# Side-chain changes in a minibinder against an S24/S26 peptidase domain

A leucine on the target's N-terminal helix, surrounded by binder side chains, marks the centre of this site. The target is a peptidase S24/S26A/S26B/S26C domain-containing protein from Acidobacteriota, and the design is a 77-residue minibinder. All structures and effects on binding are computational predictions, not measurements.

Target sequence: MDASFRETCKYGLAEEVLQSTGRLQLRASGVSMLPTLWPGDCLTIQSHSFEEVQPGDLVLYARGGRFFIHRVTRKCRSGEETFLITRGDCMPEEDPPVEKRHLLGKVTAIHRQGSQIMPGRKLSPLQLFTAWLLCHWNLLMRATLRAYAGVAFESPLDSSRGQRLCRLKKGSR

Starting binder: QEELKEQYKKMLKIISELLLNFGQDGIDVDLDEFIKVAYIFLVMYKRAIRAGDNPGAKKVLKLFFKKYEEYKERKAA

Computed backbone of the complex, before any changes:
């Protein structure tokens, strides 16, 4: 409960800063965007309209009271409504559709160990290979854990790693 | 009106810096508590503005800056 309220406060403040000033800096957490984003990266996010966002952009959006940063794979239309489809760079599955109202902004710069990196819309061949390896490692790790620790999934499991950017899960004691 | 908007942007700048530092180290109890305080002041400010209560909004900002100075003094000690 206290941790949930703490996260709610953090996200509410971040949303207001971005909406009111057009710019926000956040630290990346989680591993779903490897090798593009590493935990600890300082991300500069700028307000961007849905119409300005293009496939390949890294976007900040809200879902279920949490923030996610994933790459846009395509923009879709269903009737008069438009949606973004996103995916983590090393994740095997696309995310559920992102509605226009949940889009908050676009990552325009990455600061890592004193260097500034400008995110591209395409991954290099090396980045693609690295993401592919990590995706297969994530799938193998999940399958292995299920085979050895079927009961443990209910008790100490907070959330699967690699599907969220909000925090890393600690190992149980 | 313009003074109020400028003070609000100053508050948001402070909040932005706090958010960047949030979670860098392990548990920082003072920062965690002040994040909650900052959120409450944001909500109070927004409610005052929505109600057209500019004097109330100004009081909220003034108190926020006072609490921020107190927070900084605790961290420096």
């Amino acid at each position: 409960m206290d941790a949930s309220f703490r996260e709610t406060c953090k996200y509410g403040l971040a949303e207001e800063v971005l909406q009111s000033t057009g710019r926000l800096q956040l630290r990346a957490s989680g591993v779903s965007m490897l090798p593009t984003l590493w935990p600890g990266d300082c991300l500069t996010i700028q307000s961007h309209s849905f119409e300005e966002v293009q496939p390949g952009d890294l976007v900040l959006y809200a879902r279920g009271g949490r923030f996610f940063i994933h790459r846009v794979t395509r923009k879709c239309r269903s009737g008069e409504e438009t949606f973004l489809i996103t995916r983590g760079d090393c994740m095997p599955e696309e995310d559920p559709p992102v509605e226009k109202r949940h889009l908050l902004g676009k990552v325009t710069a990455i600061h890592r160990q004193g260097s500034q990196i400008m995110p591209g819309r395409k991954l290099s061949p090396l980045q693609l290979f690295t993401a592919w390896l990590l995706c297969h490692w994530n799938l193998l790790m999940r399958a292995t854990l299920r085979a050895y620790a079927g009961v443990a999934f209910e008790s100490p499991l907070d959330s699967s790693r690699g599907q969220r950017l909000c925090r890393l899960k600690k190992g149980s004691r | 009106q313009e003074e109020l908007k400028e003070q609000y942007k100053k508050m948001l700048k402070i909040i932005s810096e706090l958010l960047l530092n949030f979670g860098q180290d392990g548990i920082d109890v003072d920062l965690d508590e002040f994040i909650k305080v900052a959120y409450i002041f944001l909500v109070m400010y927004k409610r005052a503005i929505r109600a057209g209560d500019n004097p109330g909004a100004k009081k909220v900002l003034k108190l926020f800056f006072k609490k921020y100075e107190e927070y900084k003094e605790r961290k420096a000690a």

Binder helices 1 and 2 flank that leucine, target Leu13, and the end of helix 1 reaches the target strand bearing Arg27. Each variant is compared with its parent sequence, the best design so far. All changes are in the binder.

## I15S and L20S

Together, I15S and L20S are predicted to weaken binding. In helix 1, Ile15 rests against target Leu13 and Val17, while Leu20 covers target Gln25, Leu26, Arg27 and Cys42. The small serines give up most of this packing, and a backbone hydrogen bond from binder Ser20 to Arg27 apparently cannot compensate.

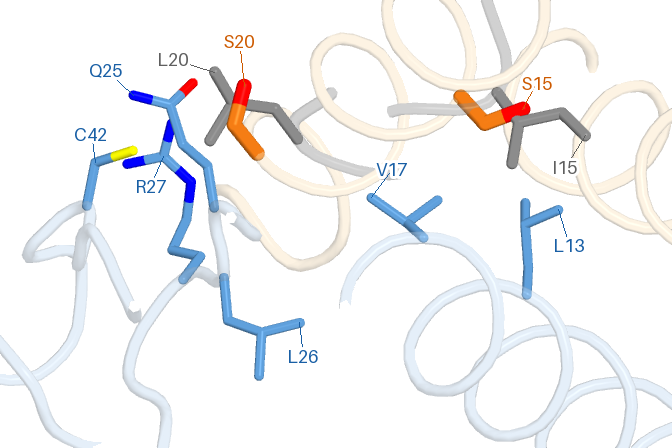
I15S and L20S near target Leu13, Val17 and Arg27, with old side chains gray, new ones orange and target residues blue. Throughout, dashed lines are the polar contacts of just the one model drawn; some don't hold up in repeat predictions, and the text doesn't count them.

## D32M and K36E

With D32M and K36E in helix 2, the modelled interface improves. Met32 still touches target Arg6, while the salt bridge to it passes from Asp32 to Glu36. Glu36 also keeps target Phe5 and Cys9 and adds Met1. Removing a lysine near an arginine may relieve repulsion. Both changes are carried forward.

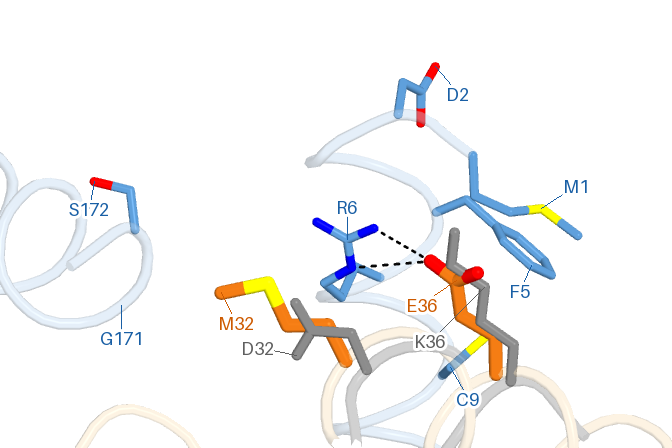
D32M and K36E beside target Met1, Phe5, Arg6 and Cys9.

## L20N and Q24P

The L20N, Q24P variant is a much poorer predicted binder. Asn20 hydrogen-bonds to the backbone of target Arg27 but loses Gln25 and Cys42, and loop residue 24 no longer reaches Arg27. Reduced nonpolar packing and proline's constraint on the loop could both contribute.

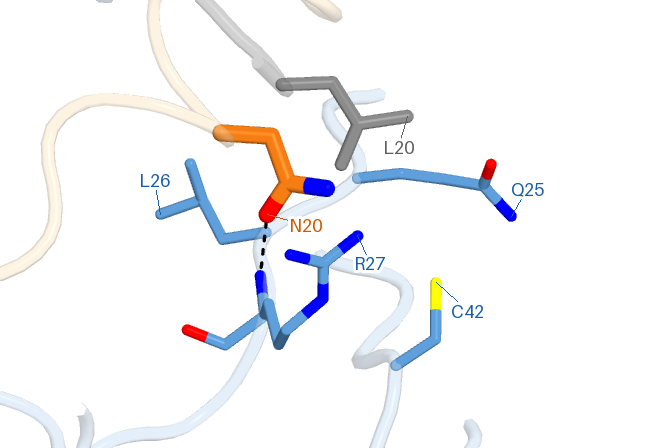
L20N against target Gln25, Leu26, Arg27 and Cys42.

## D25S and L42F

Combining D25S with L42F is predicted to impair binding. Loop position 25 has no stable target contact either way. Phe42, like leucine, meets target Leu13 and Glu16, but binder Ile35 and Ala38 lose Leu13, and Ile15 loses target Val17. The larger ring may wedge its neighbours away.

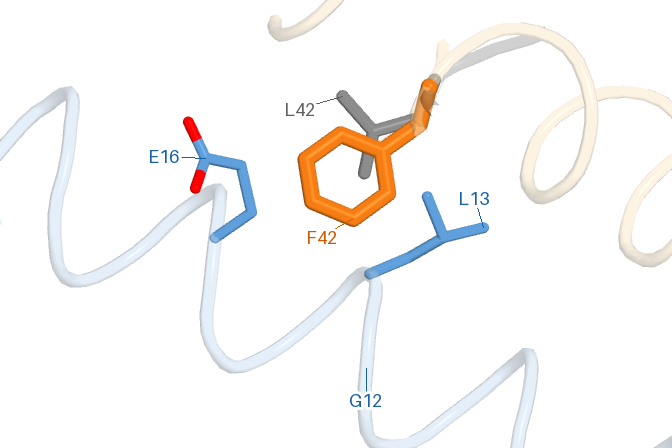
L42F beside target Gly12, Leu13 and Glu16.

## I15M and K46L

The modelled interface deteriorates with I15M and K46L. Met15 keeps target Leu13 but not Val17, which binder Leu12 now touches. In helix 2, Leu46 lies against target Glu16 without lysine's salt bridge. Either loss could be responsible.

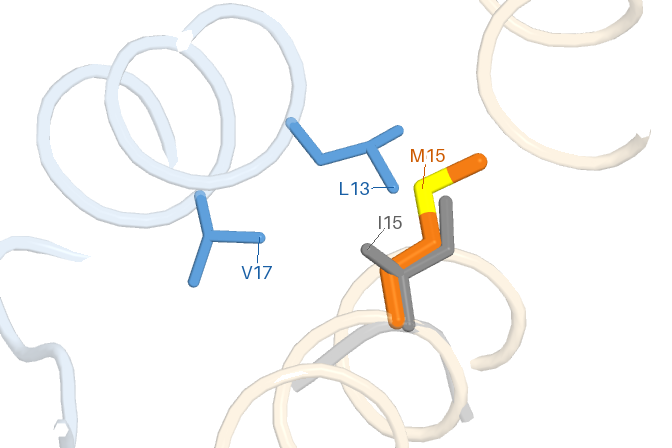
I15M beside target Leu13 and Val17.

## L19M and E36K

A variant carrying L19M and E36K is predicted to bind far more weakly. Met19 retains leucine's contacts with target Lys10, Leu13 and Ala14. Lys36 loses target Met1 and the Arg6 salt bridge, making the charge reversal the likelier cause.

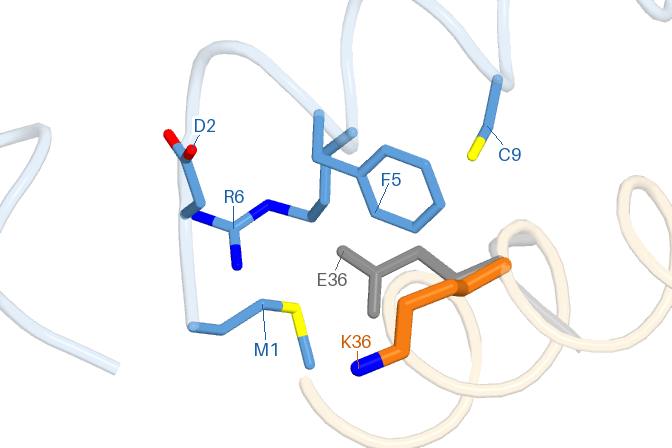
E36K near target Met1, Phe5, Arg6 and Cys9.

## I27L and L42T

I27L with L42T leaves predicted binding about the same, and neither is kept. Loop position 27 has no lasting target contact before or after. Thr42 holds target Leu13 but releases Glu16, and nearby packing rearranges, suggesting that position 42 tolerates a smaller residue.

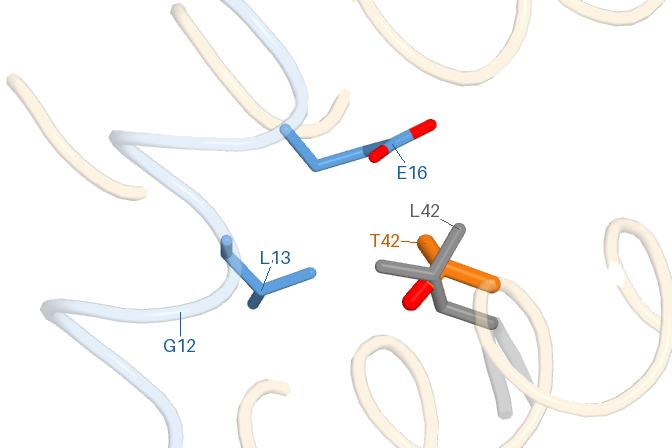
L42T beside target Gly12, Leu13 and Glu16.

## A38I and K46M

A38I and K46M give a poorer predicted binder. In helix 2, Ile38 touches target Leu13 as alanine does. Met46 loses the salt bridge and only grazes target Glu16, which also loses packing from binder Tyr8. The missing charge is a plausible cause, though crowding at 38 remains possible.

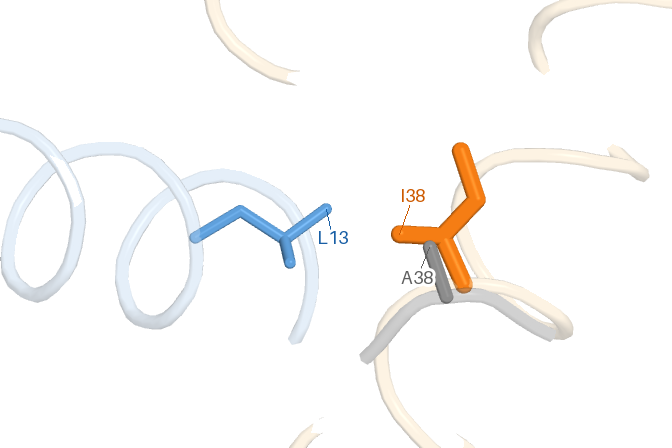
A38I next to target Leu13.

## M32D and E36L

M32D plus E36L is predicted to weaken binding greatly. Asp32 touches target Arg6, and Leu36 keeps target Met1, Phe5 and Cys9, but neither forms a salt bridge with Arg6. With packing preserved, the loss of a polar partner for this arginine may matter.

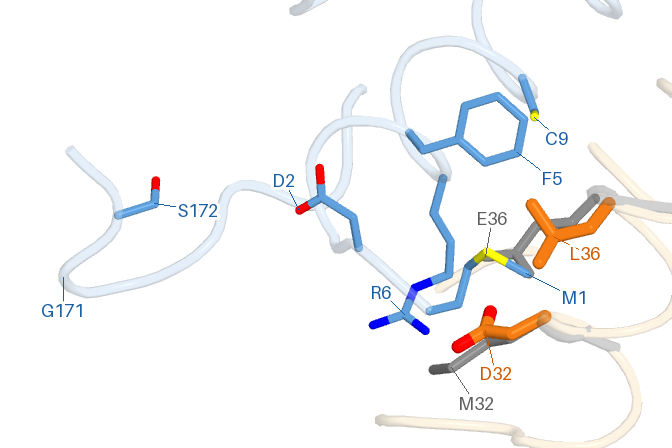
M32D and E36L beside target Met1, Phe5, Arg6 and Cys9.

## I15F, L20Y, N21D and G23D

The variant with I15F, L20Y, N21D and G23D is predicted to bind more tightly. Phe15 and Tyr20 keep their predecessors' partners, and Tyr20 adds a backbone-to-backbone hydrogen bond with target Arg27. Asp21 forms a salt bridge with Arg27, where asparagine has no stable contact, while Asp23 only brushes target Lys170. Binder Tyr8 gains a hydrogen bond to target Ser20. Aromatic surface and charge pairing may both help, and all four changes are carried forward.

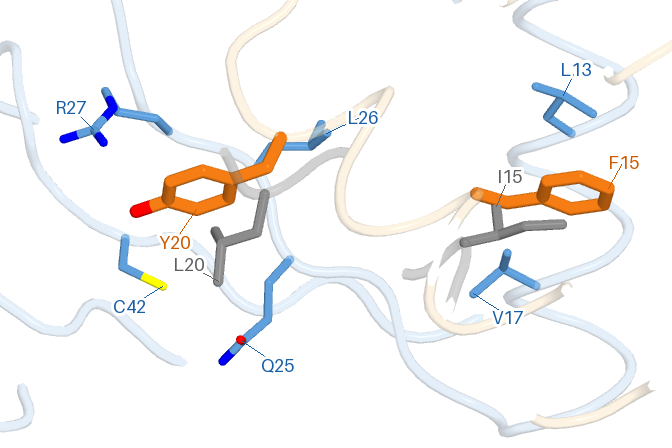
I15F and L20Y against target Leu13, Val17, Gln25 to Arg27 and Cys42.

## G26L and F65I

G26L in the loop and F65I in helix 3 are predicted to strengthen binding, and both join the parent sequence. Neither position steadily touches the target before or after, so direct contacts do not explain this. Elsewhere, binder Leu19 gains target Leu24 and binder Gln24 hydrogen-bonds to target Lys10, while Tyr20 loses its backbone bond. The binder may settle differently.

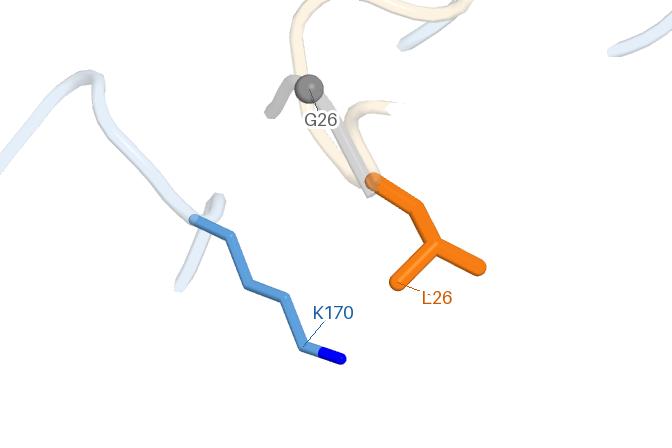
G26L with target Lys170, the old binder laid onto the new pose.

## L26E and E36Q

Predicted binding is essentially unchanged by L26E and E36Q, so the parent sequence stays. The pose shifts, and Glu26 gains a salt bridge with target Arg66. Gln36 keeps target Phe5 and Cys9 but loses Met1. Glu36 already lacks its Arg6 bridge in this parent, so a neutral amide may suffice, or the changes may offset each other.

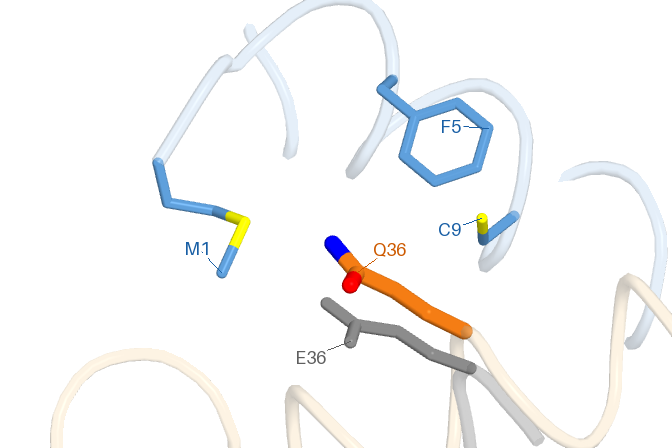
E36Q beside target Met1, Phe5 and Cys9.

## L12Y, S16K, Y20F and I27L

With L12Y, S16K, Y20F and I27L, the modelled interface deteriorates sharply. Tyr12 adds hydrogen bonds to target Glu16 and Ser20, Lys16 leans on target Val17 and Thr21, Phe20 keeps tyrosine's partners, and Leu27 has no stable contact. However, the pose shifts and binder Gln24 loses its bonds to target Lys10 and Arg66. Added bulk along helix 1 may displace the binder.

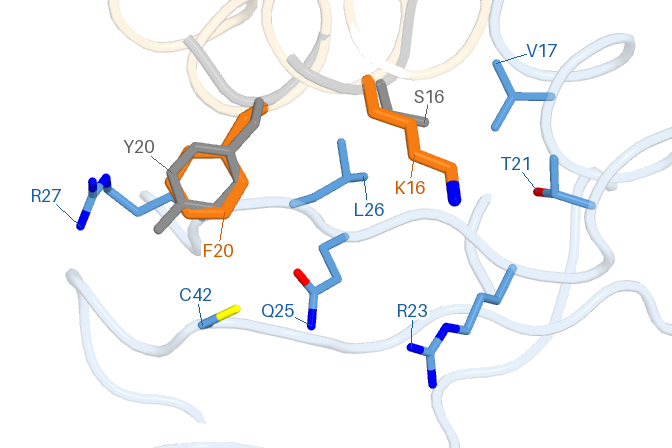
S16K and Y20F near target Val17, Thr21, Gln25 to Arg27 and Cys42.

## F15N and D25W

F15N and D25W yield a much poorer predicted binder. Asn15 scarcely reaches target Leu13 and Val17, which phenylalanine covers. Trp25 exchanges the parent's salt bridge with target Arg66 for contact with Lys10 and Phe67. Lost hydrophobic cover and lost charge pairing may both count.

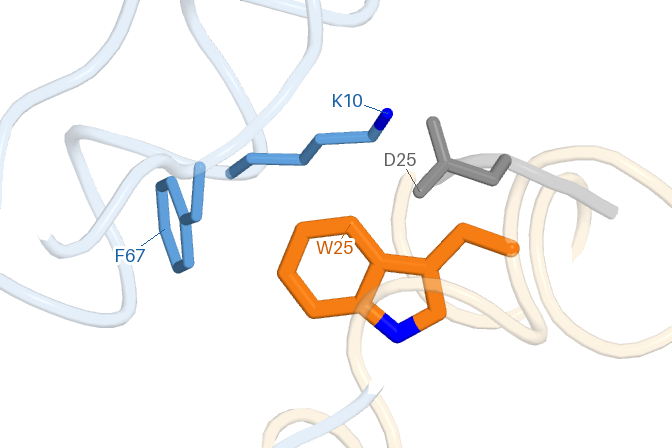
D25W with target Lys10 and Phe67, the old binder laid onto the new pose.

## Y20L and A38S

Y20L and A38S make little difference to predicted binding and are not retained. Leu20 drops target Gln25 and Cys42 but keeps Leu26 and Arg27, regaining the backbone bond to the latter. Ser38 still touches target Leu13. An aromatic ring therefore seems optional at position 20.

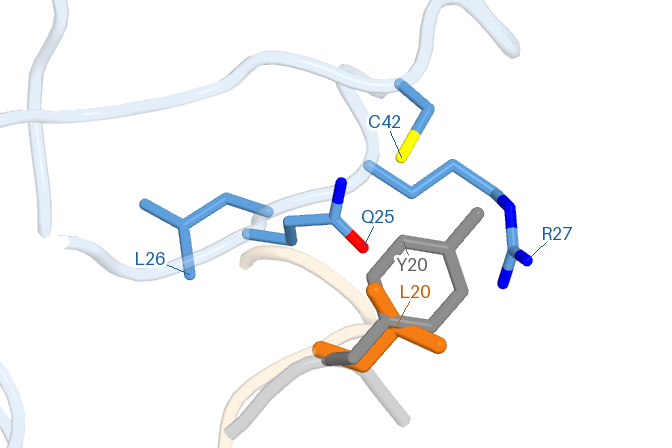
Y20L against target Gln25, Leu26, Arg27 and Cys42.

## L42V and K46L

L42V with K46L is predicted to impair binding severely. In the parent sequence, Leu42 rests against target Glu16 and Lys46 pairs with its charge. The variant cannot be placed reliably on the target, so its contacts are unknown, but disturbing both interactions may unseat helix 2.

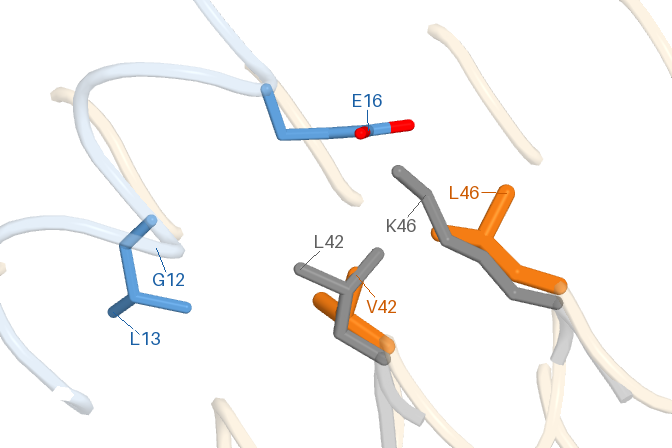
L42V and K46L near target Gly12, Leu13 and Glu16, the variant laid onto the parent's pose.

## The resulting design and what the target favors

The best design carries I15F, L20Y, N21D, G23D, G26L, D32M, K36E and F65I. It is a far better predicted binder than the start, with a confidently modelled interface.

Final binder: QEELKEQYKKMLKIFSELLYDFDQDLIDVDLMEFIEVAYIFLVMYKRAIRAGDNPGAKKVLKLFIKKYEEYKERKAA

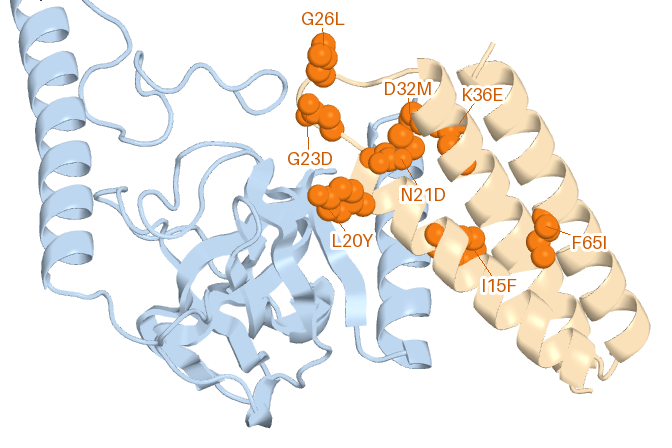
The final complex, with the target pale blue, the binder pale orange and side chains that differ from the start as orange spheres.

Because changes always come in groups, preferences at single positions are inferences. The predictions favor a hydrophobic face on binder helix 1: Leu12, Phe15 and Leu19 over the patch around target Leu13 and Val17, and tyrosine or leucine at 20 against the target strand. Around this core they favor complementary charge, with binder Lys46 at target Glu16, Asp21 at Arg27 and Asp25 at Arg66, supported by hydrogen bonds from binder Gln24. Near the target's N-terminus they favor Met32 with glutamate, or possibly glutamine, at 36.

The changes to avoid, on these predictions, are small polar residues at 15 and 20, lysine or leucine at 36, and nonpolar replacements for Lys46. Extra bulk at 12, 16, 38 or 42 also appears only in poorer predicted binders, even where it adds contacts.